A lysine on a helix of the target, a BolA-like protein from unclassified Gammaproteobacteria, stands among the small alanines, polar side chains and scattered glutamates that make up this binding site. The binder is a nanobody, numbered sequentially along its chain rather than by an antibody convention. All structures and outcomes here are computed predictions of the interface, not measurements.

Target sequence: MSQPASNEEAKALLEQALPNAEITVNGDGYKYEAIVVSEEFEGMNTLQRHKTVYAALGELITGGALHALSIKAKTPEEVA

Starting nanobody: EVQLVESGGGLVQAGGSLRLSCVASGITDGLDFVAWYRQPPGNERDWVATIYRRVTNYADSVKGRFTVSRDNAKNTLYLQMNSLEPEDTATYYCWDFDRQIWGQGTLVTVSS

Folding the sequences together gives this model.
Amino acid sequence: MSQPASNEEAKALLEQALPNAEITVNGDGYKYEAIVVSEEFEGMNTLQRHKTVYAALGELITGGALHALSIKAKTPEEVA
Amino acid sequence: EVQLVESGGGLVQAGGSLRLSCVASGITDGLDFVAWYRQPPGNERDWVATIYRRVTNYADSVKGRFTVSRDNAKNTLYLQMNSLEPEDTATYYCWDFDRQIWGQGTLVTVSS
Repeated sequence: MSQPASNEEAKALLEQALPNAEITVNGDGYKYEAIVVSEEFEGMNTLQRHKTVYAALGELITGGALHALSIKAKTPEEVA
Repeated sequence: EVQLVESGGGLVQAGGSLRLSCVASGITDGLDFVAWYRQPPGNERDWVATIYRRVTNYADSVKGRFTVSRDNAKNTLYLQMNSLEPEDTATYYCWDFDRQIWGQGTLVTVSS
């Protein structure tokens, strides 16, 4: 896929996979940041949290539209 | 040595169903972050579905017809394929993201 991923598309996929999460996606078409706050991350290390986000994003990751992604994945307690 | 072995492929009529399996051998901690891909004849390998823990995602072309799942006790990844169409004809591969290895593939042929 040669076109950049939209921030709205990425946010929607994350919301679908993590329905109670607070999600912000910032991106300019080349570099993206996903900030995800979810209780789902309780008990997960950083790598496990990143895999959760990658799995939710599906073809945006595997198709290369979202290849430069920075992830900040936290529990609500960690951001309070 | 870790190996992935797909099975369950075969010839099926359009509208039919198949369930594919991918078994990991040579490991004790199982499959964790995995995907199904498929390669139609004469084409490149396309992503089909991904699973990590409770999170799943699917290519648009298979949503609602295919379901990916995992049985950790059996160290097995499954792909349930319903409402098969001739366009689903392909060799299906499992991919382990952590180990960066492919399975051998299992051929699915859907006849009209």

Each step makes replacements in the template, the best design so far, and is compared with it.

What happens when the starting nanobody receives F33Y, R54H and A59K? It is predicted to bind more tightly, and all three replacements enter the template. In CDR2, the new lysine forms a salt bridge with target E59, which alanine hardly reached, although framework D46 now lies near that like-charged glutamate. Histidine trades arginine's salt bridge with target E40 for a hydrogen bond and packing. In CDR1, tyrosine keeps target K51 and A55 but loses target Y54. The new charge pair may help, but no replacement is tested alone.

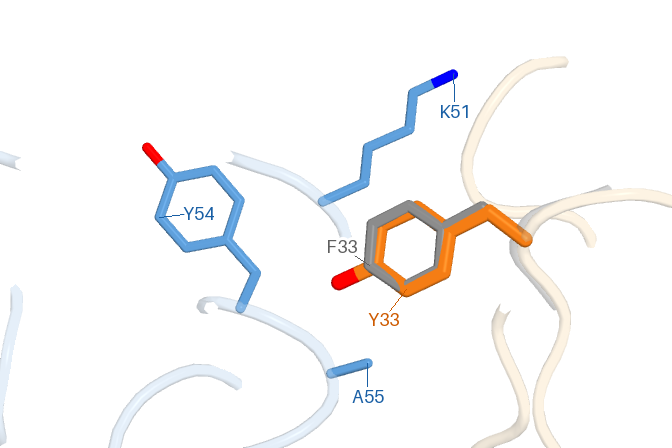
F33Y beside target K51, Y54 and A55, with the old side chain gray, the new one orange and target residues blue. The close-ups each come from a single predicted structure, whose polar contacts are dashed; some don't hold up in repeat predictions, and the text doesn't count them.

How does H54Y fare? The modelled interface deteriorates sharply. Histidine donated a hydrogen bond to target E40, whereas tyrosine only rests against E40 and L18. The longer ring probably cannot place its hydroxyl where the carboxylate needs it.

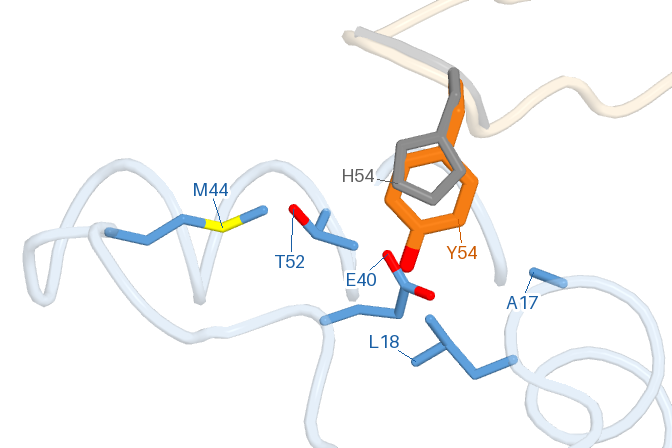
H54Y with target L18, E40 and M44.

What does Y52I do in CDR2? It is predicted to destabilize the complex severely. Tyrosine lay against target Q48, K51 and T52, and with isoleucine no reliable binding arrangement emerges. A short, branched side chain may be unable to cover the same surface.

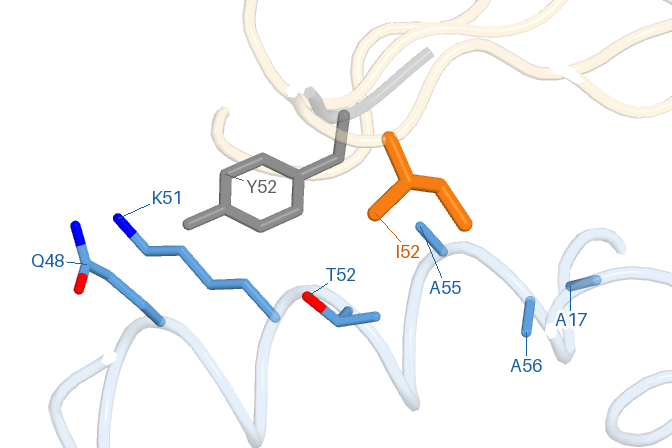
Y52I with target Q48, K51 and T52.

What about Y52F, N57G and D98Y together? The combination is computed to be highly unfavorable, and the nanobody's placement becomes uncertain. It removes the tyrosine hydroxyl, the asparagine that hydrogen-bonded to the backbone of target A56, and the CDR3 aspartate that paired with target K51. Any of these losses could matter.

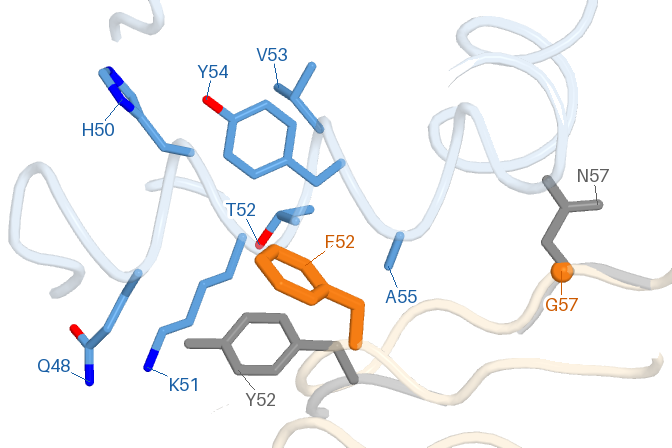
Y52F and N57G, overlaid on the template's pose, with target Q48, K51, T52 and A55.

What follows from D32N in CDR1? The variant is predicted to bind more weakly. This aspartate, bridged to target K51 in the starting design, only grazes it in the template, and asparagine makes no lasting contact. So small a change in contacts explains little, though negative charge near the lysine may help at a distance.

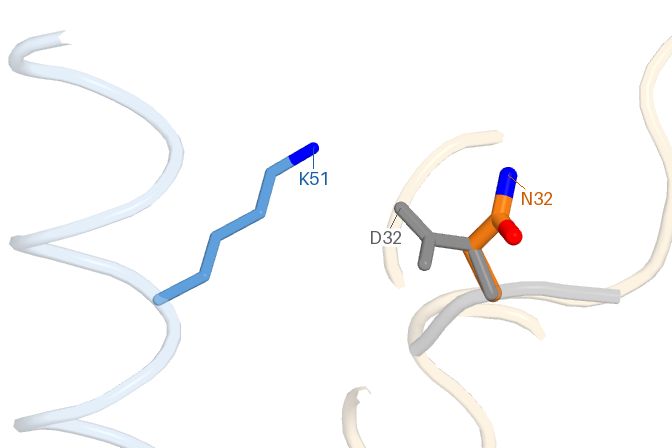
D32N with target K51.

How does the complex respond to N57S? The modelled interface improves, and serine joins the template. Asparagine hydrogen-bonded to the backbone of target A56 and touched G58, while serine bonds to the backbone of target A55. A shorter polar side chain may fit better this close to the helix.

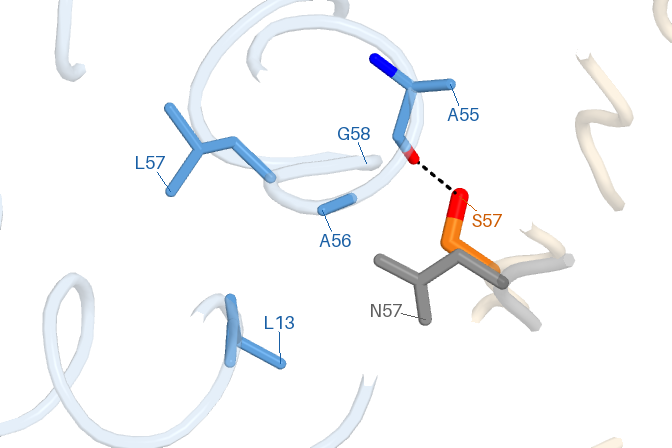
N57S with target A55, A56 and G58.

What is the effect of Y52L with R53M? The pair is predicted to be strongly deleterious. The template's tyrosine covered target Q48, K51 and T52 and its arginine leaned on target M44, but the variant has no dependable pose. Losing the ring may be enough, as Y52I suggests, so methionine's own effect is unknown.

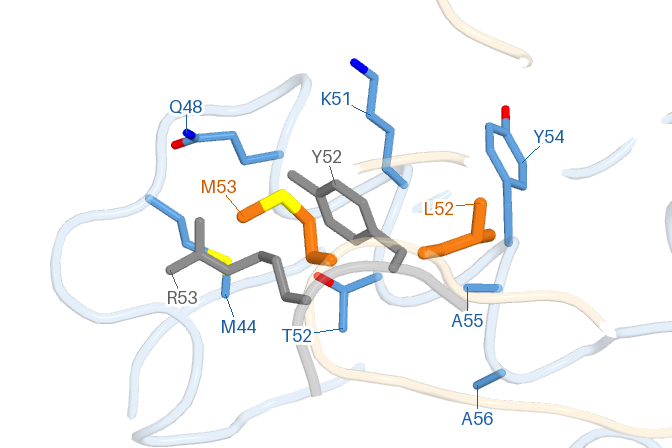
Y52L and R53M, overlaid on the template's pose, with target M44, Q48, K51 and T52.

Where do H54R and V55I lead? They are predicted to stabilize the complex, and both are carried forward. Arginine restores the salt bridge with target E40 in place of histidine's hydrogen bond. Isoleucine keeps valine's contacts with target A55 and A56, and with its extra carbon also reaches A17 and T52. Charge pairing and fuller packing could both contribute.

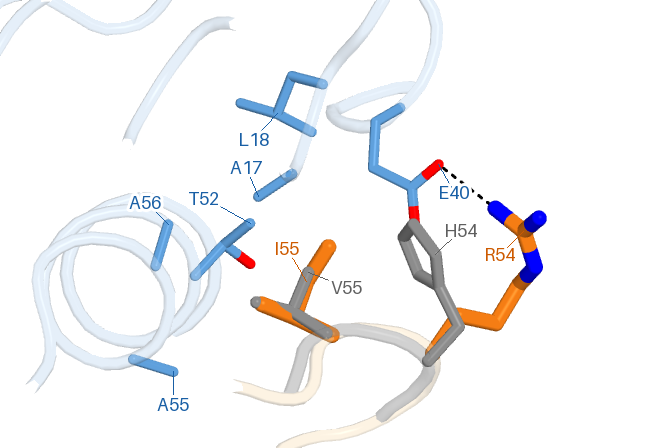
V55I and H54R with target A17, E40, T52, A55 and A56.

What comes of I55V, S57N and D98E? This variant is predicted to bind far more weakly. Valine gives up target A17 and T52, and asparagine moves the backbone hydrogen bond from target A55 to A56. Glutamate retains the salt bridge with target K51 and adds packing. The first two replacements undo parts of earlier gains and are plausible causes, but glutamate cannot be cleared.

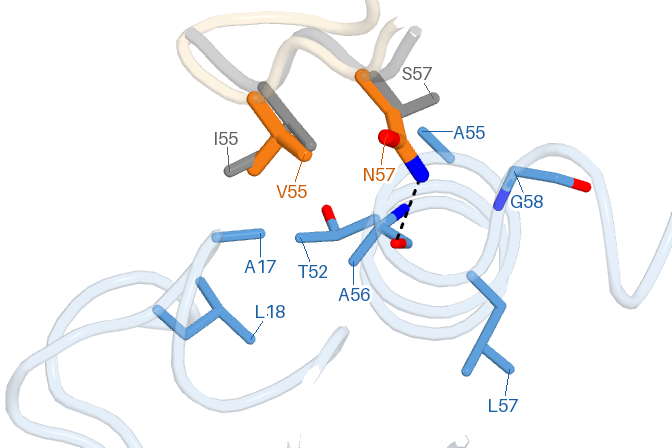
I55V and S57N with target A17, T52, A55, A56 and G58.

And if the template takes R54K, I55V and K59A? The result is computed to be very unfavorable, and the nanobody shifts. Lysine scarcely reaches target E40, valine holds only target A56, and alanine loses the salt bridge with target E59. Binder D46 no longer sits near that glutamate, but this relief seems small beside the lost charge pairs and packing.

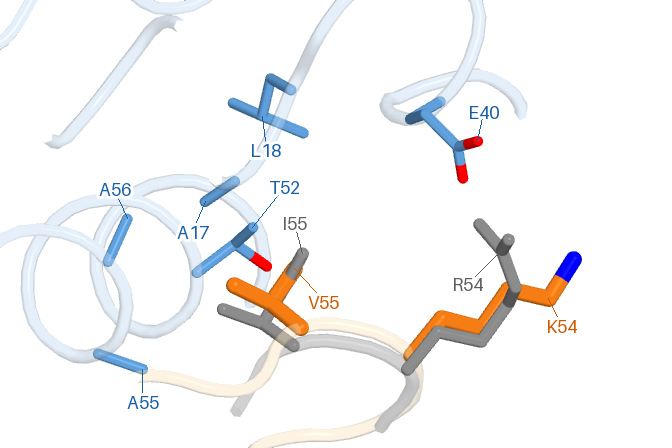
I55V and R54K with target A17, E40, T52, A55 and A56.

How do Y52F and R53P perform together? The modelled interface deteriorates greatly, leaving no trustworthy pose. Phenylalanine lacks the hydroxyl of the tyrosine that lay along target Q48, K51 and T52. Proline removes the arginine that touched target M44 and may distort CDR2, so the hydroxyl's role remains unresolved.

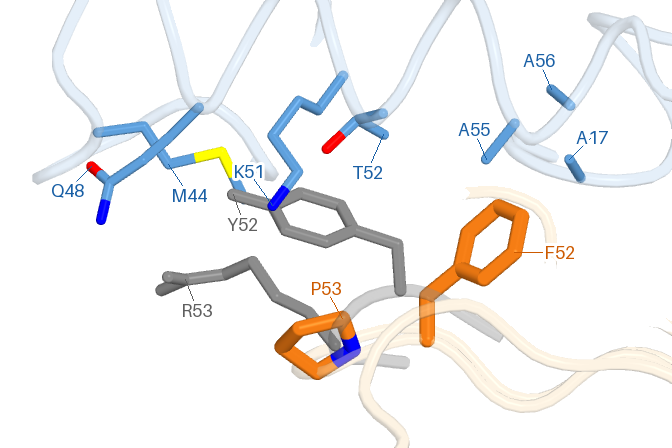
Y52F and R53P with target M44, Q48, K51 and T52.

What do T50G, R54K and I55F bring? They are predicted to destabilize the complex heavily, and the pose moves. Glycine loses threonine's contact with target A55, and phenylalanine leaves isoleucine's patch for target L18 and E40. Lysine does form a salt bridge with E40 here, which points to disrupted packing as the likelier cause.

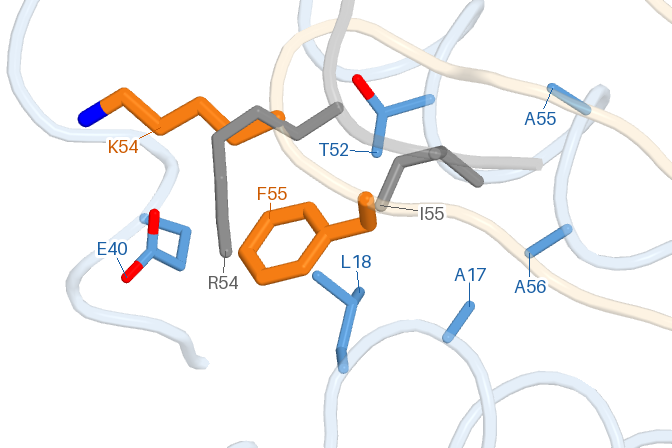
I55F and R54K with target A17, L18, E40 and A55.

What happens with Y33V and F97Q? Binding is predicted to be weaker. Valine still touches target K51 but not A55. In CDR3, phenylalanine brushed target T62, and glutamine brushes K51 instead. Binder D32 regains its salt bridge with K51, which apparently does not make up for the rings removed.

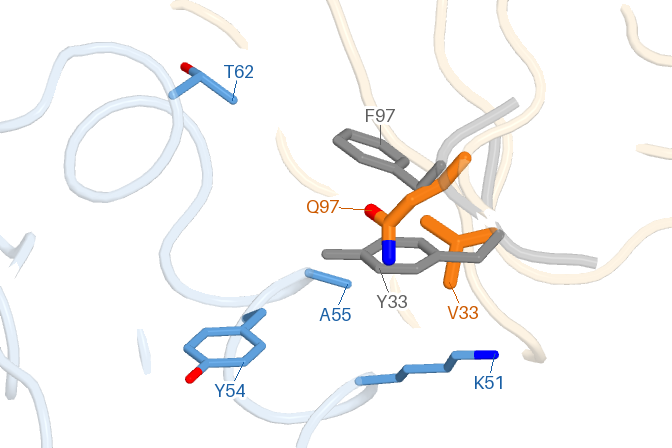
Y33V and F97Q with target K51, A55 and T62.

How does Y33F combine with S57N? The pair is predicted to be deleterious. Phenylalanine adds contact with target Y54, asparagine bonds to the backbone of target A55 and A56 and touches G58, and binder D32 bridges to target K51. These richer contacts do not explain the outcome, although it agrees with the earlier preference for serine.

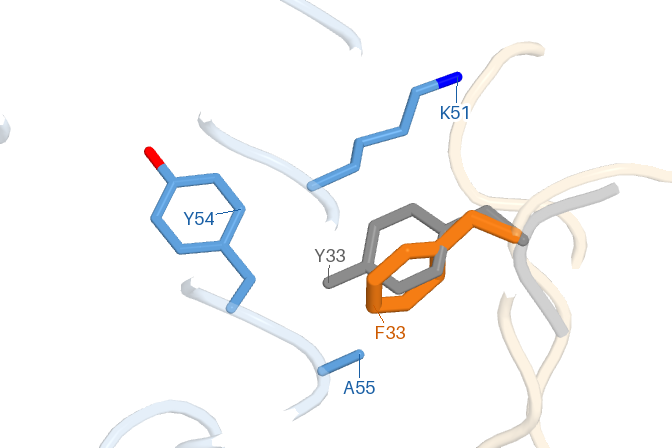
Y33F with target K51, Y54 and A55.

What does Y52Q do by itself? It is computed to be strongly unfavorable, with no well-defined binding position. Glutamine can hydrogen-bond but offers no broad, flat face to target Q48, K51 and T52. Together with the isoleucine result, this suggests that neither polarity nor hydrophobicity alone substitutes for tyrosine.

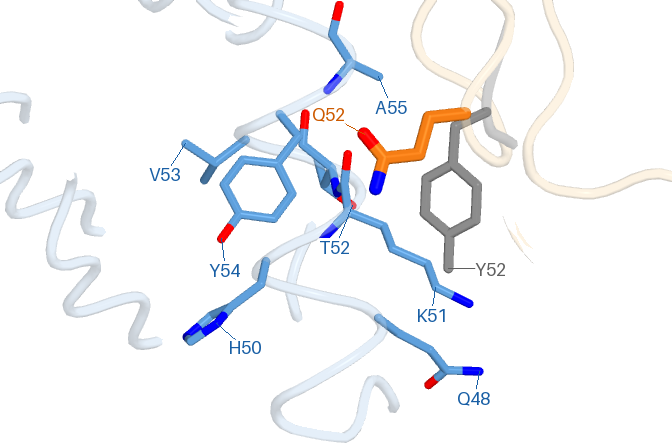
Y52Q, overlaid on the template's pose, with target Q48, K51 and T52.

What about I55F alone? The nanobody is predicted to bind much more weakly. The ring keeps target T52 but exchanges A17, A55 and A56 for L18 and M44. Binder Y33 also loses target A55, while binder K63 gains a hydrogen bond to target Q16. Phenylalanine appears too bulky for the space isoleucine fills.

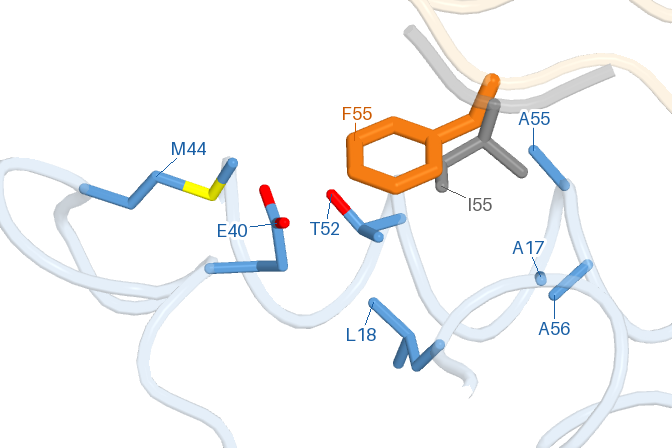
I55F with target A17, L18, M44, T52, A55 and A56.

What results from R53S with I55F? The modelled interface deteriorates drastically, and no credible pose remains. Serine replaces the arginine that met target M44, while phenylalanine again displaces isoleucine from the alanine patch. Since I55F is already costly alone, serine's share is unclear.

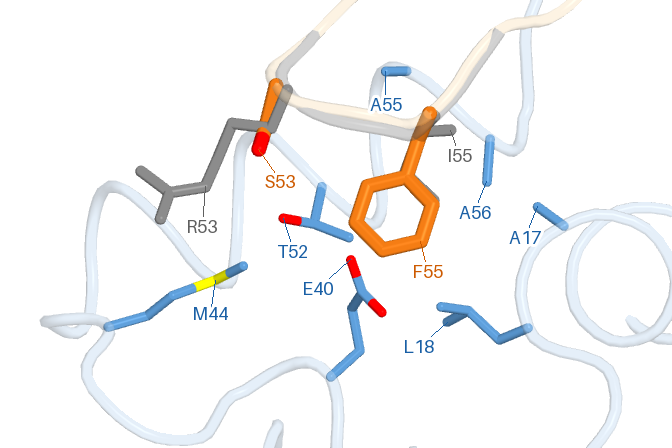
I55F and R53S, overlaid on the template's pose, with target A17, M44, A55 and A56.

The best design is the template from the eighth step, which differs from the start by F33Y, V55I, N57S and A59K. It is predicted to bind far more tightly than the starting nanobody, and its interface is modelled with confidence.

Final nanobody: EVQLVESGGGLVQAGGSLRLSCVASGITDGLDYVAWYRQPPGNERDWVATIYRRITSYKDSVKGRFTVSRDNAKNTLYLQMNSLEPEDTATYYCWDFDRQIWGQGTLVTVSS

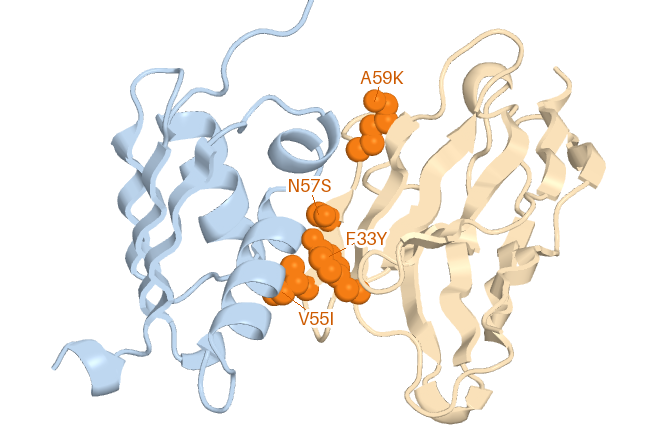
The whole final complex, with the target pale blue, the binder pale orange and side chains that differ from the start as orange spheres.

The predictions favor a binder that grips this target mainly through CDR2. They favor tyrosine at binder position 52 against target Q48, K51 and T52, isoleucine at 55 against target A17, T52, A55 and A56, and serine at 57 bonded to the helix backbone. Binder Y33, W47, T50 and R53 complete the packing, though their separate contributions are untested.

Around this core, the favored design answers each charge with its opposite: binder R54 meets target E40, binder K59 meets target E59, and binder D98 meets target K51, with aspartate also preferred at binder position 32. The models argue against replacing binder Y52, putting tyrosine at 54 or phenylalanine at 55, and, less directly, shrinking 55 to valine. Close fit appears to count for more than added bulk or extra contacts.